The target is an acyl carrier protein from Desulfovibrionaceae, and the binder is a nanobody of 115 residues.

Target sequence: MQQKTPEEFLQFLADVLMYDEAPLAMQEPFPALVFDSTGKLMLAAAVEQEYGFSLSLDDLVSCRTPGEVYELINKRA

Starting nanobody: EVQLVESGGGLVQTGDSLRLSCAASGSNISNAFMAWFRQAPGKQRELVARVISDGDTSYADFAKVRFTISRDTAKQTVYLQMSSLRPEDTAVYYCAVYLSGRKYWGQGTQVTVSS

A model of the two together, with the target as the first chain:
Amino acid sequence: MQQKTPEEFLQFLADVLMYDEAPLAMQEPFPALVFDSTGKLMLAAAVEQEYGFSLSLDDLVSCRTPGEVYELINKRA
Amino acid sequence: EVQLVESGGGLVQTGDSLRLSCAASGSNISNAFMAWFRQAPGKQRELVARVISDGDTSYADFAKVRFTISRDTAKQTVYLQMSSLRPEDTAVYYCAVYLSGRKYWGQGTQVTVSS
């Protein structure tokens, strides 16, 4: 499976999390309303579908920014 | 591909209730993430509510008490039940679906709440 570029990954997150306000940035914290428990469940499900491995909610709780999620996914791919 | 058509908007008075519908066609949306957004004149489009395939939901703070998102899998439709409507709820309401790596938008339905 080809790795997404940072720009492709930010669009993937925006689509998955149903975020349509300001652009997400790799180094800025997620908006809190977007990355709540439901958002984390949505992201975990989408990652399993796209990459074929499971992320736990504990994994995602430790991530504050899109960049941290990107690094986590790339380590496990 | 997924096509989405919103309906149920209209002109109502403060305190009224209204139910919006979003009918999906083209693909089965049973496993989709679904959301409602709204955009008031001169404002950015904002998330109202989300529902995932297992029924878990989340809401923006302004919507938590007064609005309910739900889905009817047999009809391939998602709903937004709005109650205690206020003039500040006046906006175009859009539904969105995330399915199989892609996000789809409807064309929107106008809700206008008069005093």
């Amino acid at each position: 499976m080809q790795q997404k570029t940072p720009e492709e990954f930010l669009q993937f997150l925006a689509d998955v999390l149903m975020y349509d306000e300001a652009p997400l940035a790799m180094q800025e914290p997620f908006p809190a309303l977007v990355f709540d428990s439901t958002g984390k469940l949505m992201l975990a499900a989408a990652v399993e579908q796209e990459y074929g491995f499971s992320l736990s909610l504990d994994d995602l709780v430790s991530c504050r920014t899109p960049g941290e999620v990107y690094e986590l996914i790339n380590k496990r791919a | 591909e997924v096509q989405l058509v919103e309906s149920g908007g209209g002109l109502v008075q403060t305190g009224d209730s209204l139910r919006l519908s979003c009918a999906a066609s083209g693909s089965n949306i049973s496993n989709a993430f679904m959301a409602w957004f709204r955009q008031a004149p001169g404002k950015q489009r904002e998330l109202v509510a989300r529902v995932i395939s297992d029924g878990d939901t989340s809401y923006a703070d302004f919507a938590k008490v007064r609005f309910t998102i739900s889905r009817d899998t047999a009809k391939q439709t998602v709903y937004l039940q709005m109650s205690s409507l206020r003039p500040e709820d006046t906006a175009v309401y859009y539904c969105a679906v995330y399915l199989s790596g892609r996000k789809y938008w409807g064309q929107g339905t106008q809700v206008t709440v008069s005093s």

The site spans helices and loops of the target, mixing nonpolar residues such as V16, M18, L41 and M42 with the acidic D15, D20 and D36. Numbering is sequential along each chain and follows no antibody scheme. All structures and outcomes here are computed predictions, and none comes from an experiment.

## Variant 1: D56W/Y98V

Problem: Binder D56 grazes target T38 and L41, while Y98 in CDR3 rests against target D15 and V16. What does D56W/Y98V do?

Solution: Computed binding goes down, and the starting design stays. The variant has no reliable placement on the target. Valine may be too short to replace the ring, or tryptophan too bulky.

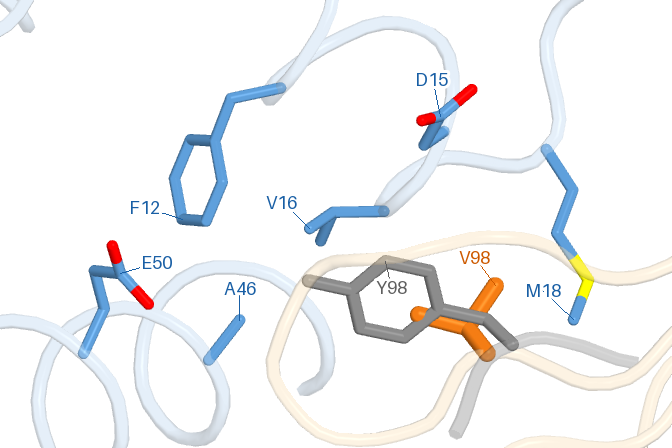
Y98V near target D15 and V16, with the old side chain gray, the new one orange and target residues blue. Here and below, any dashes link polar atoms that lie close in one sampled model; the text counts only contacts that most of the models share.

## Variant 2: S100T

Problem: S100 in CDR3 only brushes target Q49. Does S100T matter?

Solution: Predicted binding is about the same, so the swap is not kept. Threonine meets Q49 just as lightly, suggesting that its extra methyl group finds little to touch.

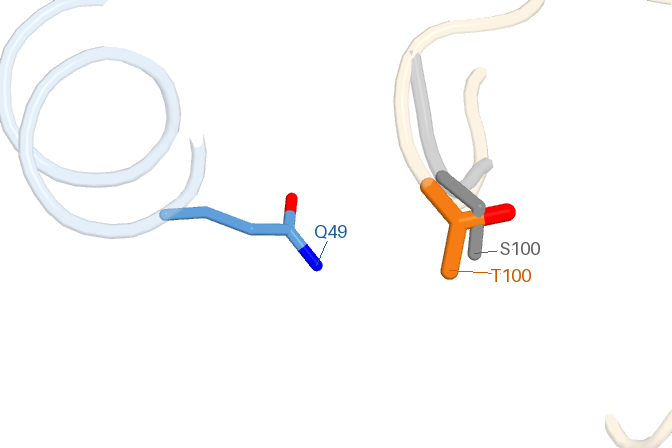
S100T beside target Q49.

## Variant 3: F33E/Y98G

Problem: F33 in CDR1 lies against target M42 and A45, and binder Y98 against target D15 and V16. How does F33E/Y98G fare?

Solution: The pair is computed to be highly unfavorable and is dropped. No dependable binding arrangement emerges, plausibly because two rings covering the target give way to a charge and a gap.

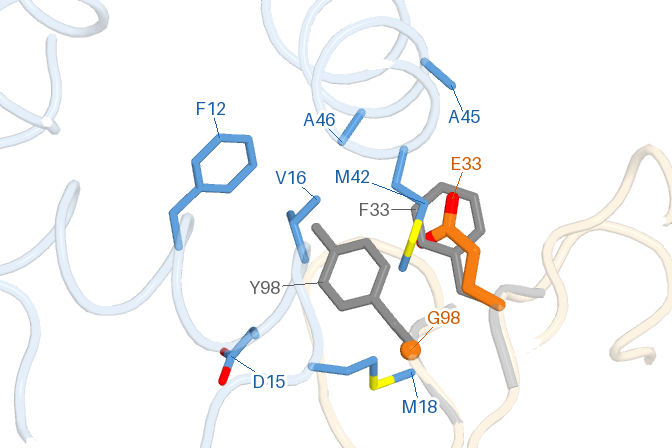
F33E/Y98G laid onto the earlier design's pose, near target V16, M42 and A45.

## Variant 4: T57A/K103R

Problem: The backbone of T57 in CDR2 hydrogen-bonds to target T38. K103 in CDR3 contacts target M18 and forms a salt bridge with D15. What follows from T57A/K103R?

Solution: Predicted binding is stronger, making this the best design so far. A57 only skims target T38. R103 retains lysine's contacts, adds a salt bridge to target D20 and hydrogen-bonds to the backbone of A14 and Y19. Arginine's broad charged head probably explains the gain, though neither swap is tested alone.

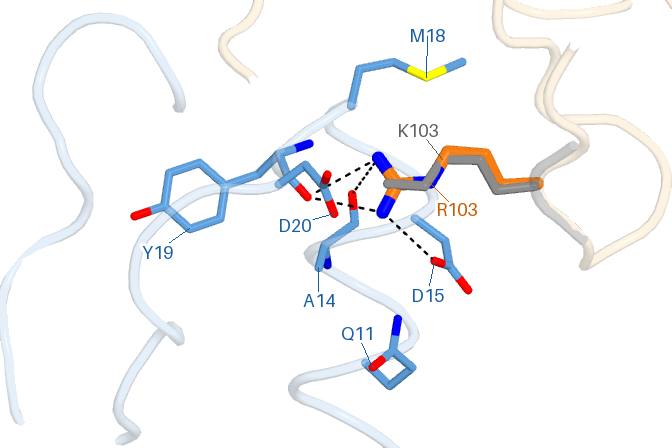
K103R among target A14, D15, Y19 and D20.

## Variant 5: A35I

Problem: A35 in CDR1 sits against target M18. What happens when A35I enlarges it?

Solution: Computed binding falls sharply, and alanine stays. The nanobody can no longer be placed with confidence, which suggests there is no room for a branched side chain beside M18.

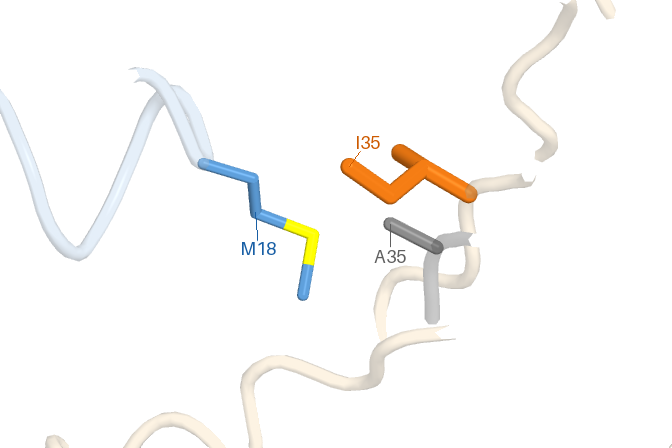
A35I next to target M18.

## Variant 6: A35Y/I52L/S100R

Problem: Binder A35 contacts target M18, I52 in CDR2 leans on target L41 and M42, and binder S100 brushes target Q49 and E50. What does A35Y/I52L/S100R bring?

Solution: This variant is expected to be a much weaker binder and is set aside. Its position on the target is uncertain. Crowding by tyrosine would agree with A35I, but the other swaps may contribute.

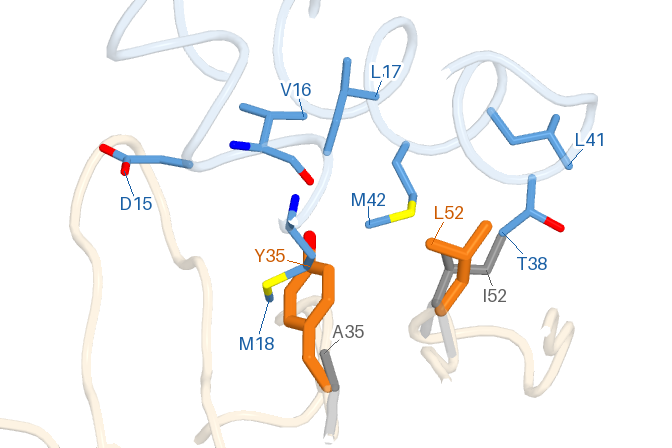
I52L and A35Y laid onto the earlier design's pose, near target M18, L41 and M42.

## Variant 7: F33H

Problem: Binder F33 covers target M42 and A45. How does the more polar ring of F33H compare?

Solution: Computed binding hardly moves, and the swap is not adopted. Histidine lies against M42 and hydrogen-bonds to its backbone, while binder D56 gains a hydrogen bond to target T38. These gains may offset the lost A45 contact.

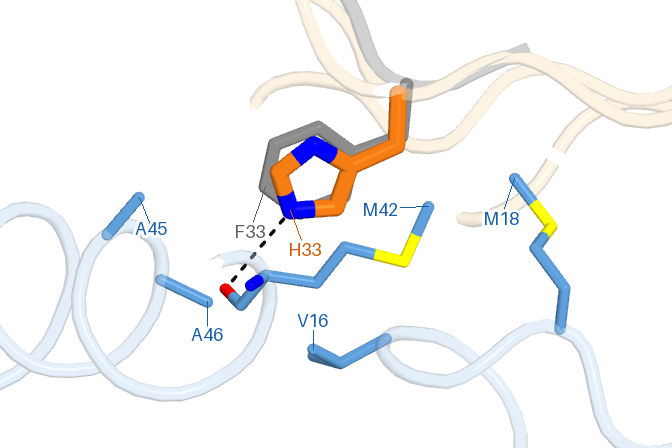
F33H beside target M42 and A45.

## Variant 8: R50K

Problem: R50 in CDR2 forms a salt bridge with target D36, touches M42 and hydrogen-bonds to the backbone of L17, L33 and V34. What is the effect of R50K?

Solution: Computed binding goes up, and the swap is carried forward. Lysine loses the bond to target L17, keeps the other contacts and adds target M18 and T38. Elsewhere, binder S58 and R103 lose their packing against T38 and M18, respectively. The slimmer lysine may fit better while still pairing with the acid.

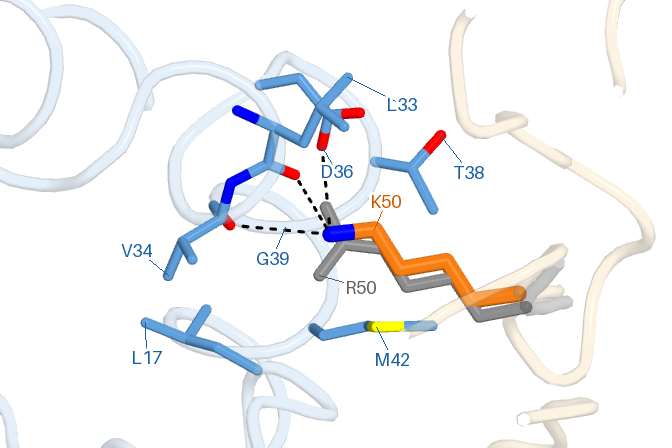
R50K among target L33, V34, D36, T38 and M42.

## Variant 9: G101D/R103K

Problem: G101 in CDR3 has no steady partner, while binder R103 engages target D15, D20 and the backbone of A14 and Y19. Where does G101D/R103K lead?

Solution: Predicted binding is much weaker, so the pair is dropped. D101 grazes target E50, K103 holds only target D15, and binder Q44 loses touch with target E21. Losing arginine's network is a likely cause, although the added acid could also matter.

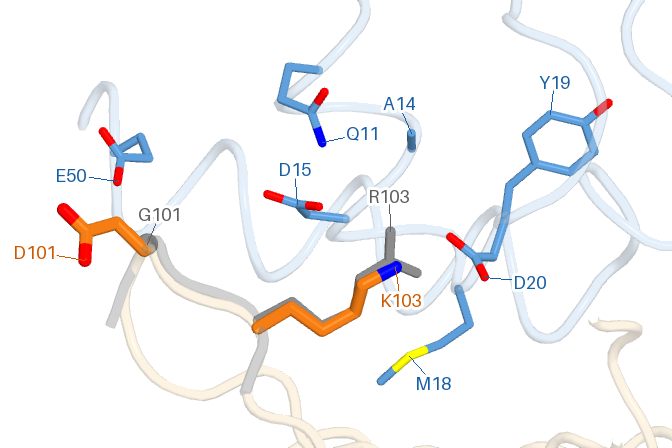
G101D/R103K with target D15, D20 and E50.

## Variant 10: S58R/A96L

Problem: S58 in CDR2 hydrogen-bonds to target D36, and A96 in CDR3 lightly meets target M18. How does S58R/A96L turn out?

Solution: Computed binding drops steeply, and neither swap is kept. With no trustworthy complex to inspect, crowding by either larger side chain is only a reasonable guess.

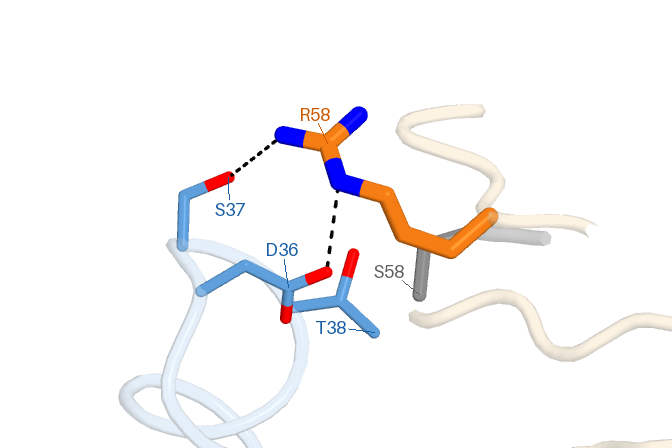
S58R near target D36, S37 and T38.

## Variant 11: F33Y/Y98F

Problem: Binder F33 touches target M42 and A45, and binder Y98 touches target D15, V16 and A46. What if F33Y/Y98F adds a hydroxyl to one ring and removes it from the other?

Solution: The exchange is computed to be strongly unfavorable and is discarded. F98 keeps the same partners, while Y33 trades target A45 for V16. Binder K50 loses target M18, and binder I52 loses target L41. The larger ring at 33 may shift the interface, but the missing hydroxyl at 98 could count too.

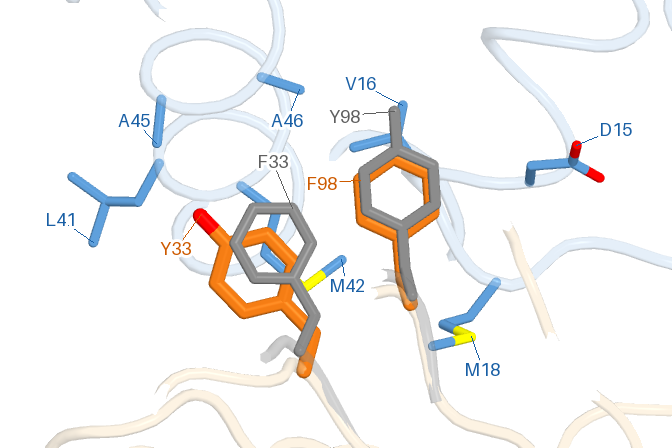
F33Y/Y98F near target D15, V16, M42 and A46.

## Variant 12: G101D

Problem: Binder G101 makes no lasting contact with the target. What does G101D do alone?

Solution: Predicted binding is essentially unchanged, and glycine stays. Aspartate finds no steady partner either. This points to R103K as the main source of the loss in variant 9.

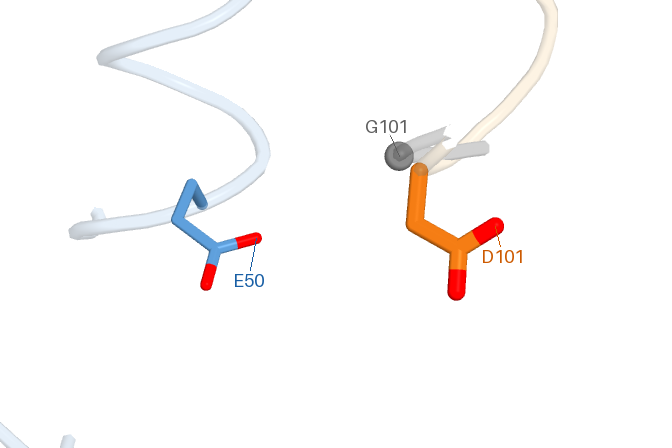
G101D with target E50.

## Variant 13: F33H/M34L/D54T

Problem: In CDR1, F33 rests on target M42 and A45, and its neighbor M34 grazes target M18. D54 in CDR2 has no stable contact. What comes of F33H/M34L/D54T?

Solution: The variant is expected to be a stronger binder and becomes the best design so far. H33 contacts target M42 and hydrogen-bonds to its backbone, L34 brushes target M18 and M42, and T54 has no steady partner. F33H alone is neutral in variant 7, and the contacts do not reveal why this combination helps.

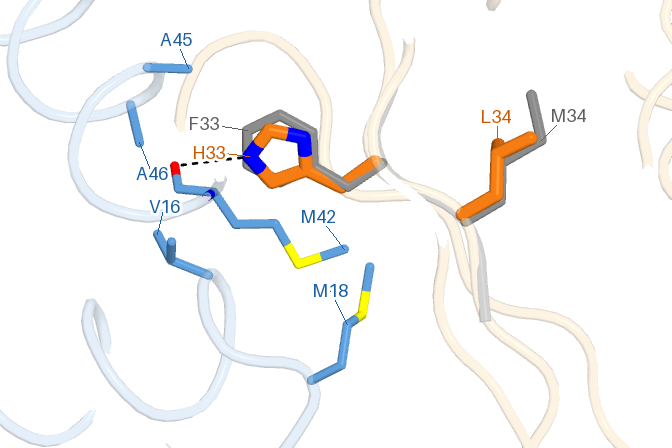
F33H and M34L near target M18, M42 and A45.

## Variant 14: R103H

Problem: Binder R103 forms salt bridges with target D15 and D20 and hydrogen bonds with the backbone of A14 and Y19. How does R103H compare?

Solution: Computed binding goes far down, so arginine remains. The predicted complex is unreliable. Histidine is shorter and mostly uncharged, and probably cannot span the two acids.

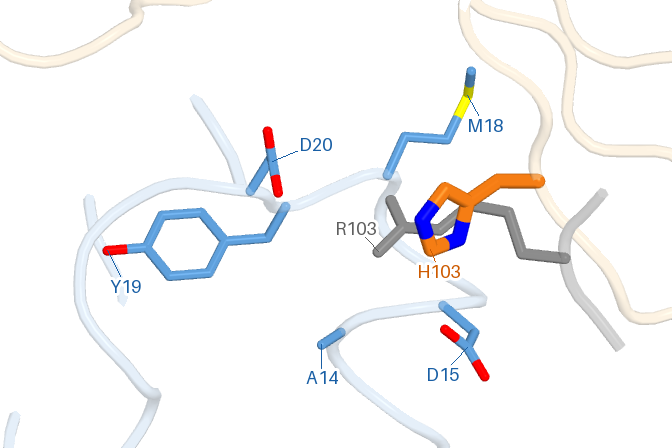
R103H among target A14, D15, Y19 and D20.

## Variant 15: Y98N

Problem: Binder Y98 lies across target D15, V16 and A46. What does Y98N change?

Solution: Predicted binding is far weaker, and tyrosine is retained. The variant settles into no convincing position. Small, polar asparagine likely cannot cover the same surface, in line with the losses in the variants carrying valine or glycine here.

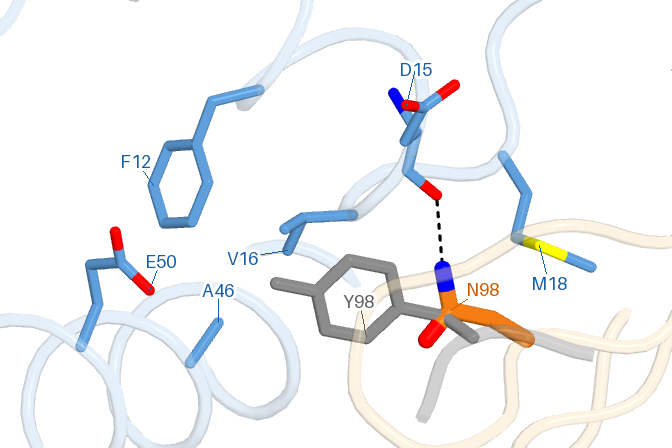
Y98N near target D15, V16 and A46.

## Variant 16: D56S

Problem: D56 in CDR2 leans against target L41. What results from D56S?

Solution: Computed binding stays about level, and the swap is not kept. Serine gives up L41 for a hydrogen bond to target T38. The backbone of binder A57 also bonds to T38, and binder K50 to the backbone of target L17. These bonds may merely balance the lost packing.

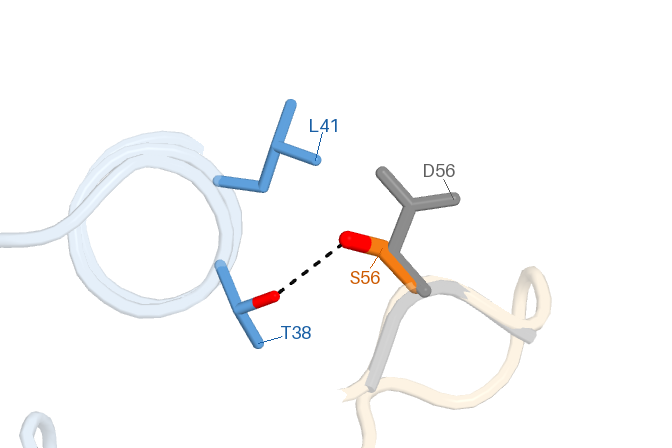
D56S beside target T38 and L41.

## What this target wants

The best design overall carries F33H/M34L/R50K/D54T/T57A/K103R. Its predicted binding is far stronger than that of the starting design, and its interface is modelled with confidence.

Final nanobody: EVQLVESGGGLVQTGDSLRLSCAASGSNISNAHLAWFRQAPGKQRELVAKVISTGDASYADFAKVRFTISRDTAKQTVYLQMSSLRPEDTAVYYCAVYLSGRRYWGQGTQVTVSS

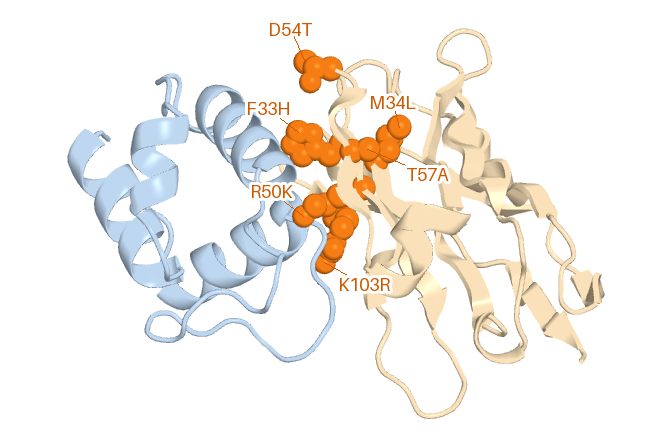
The whole final complex, with the target pale blue, the binder pale orange and side chains that differ from the start as orange spheres.

The predictions favor positive charges shaped to fit the target's acids. Arginine at binder position 103 spans target D15 and D20, whereas lysine is preferred at binder position 50, facing target D36. Framework R45 adds a salt bridge to D20, and binder S58 a hydrogen bond to D36.

Over the nonpolar surface, they favor tyrosine at binder position 98, histidine or phenylalanine at 33 against target M42, and a small alanine at 35 against target M18. Binder F37, I52 and W105 supply further packing, though none is varied alone.

They argue against enlarging binder residue 35, removing the ring at 98, or putting lysine or histidine at 103. The pairs S58R/A96L and F33Y/Y98F are also computed to be highly unfavorable. Modest swaps at binder positions 56, 100 and 101 change little, and extra hydrogen bonds do not always strengthen predicted binding.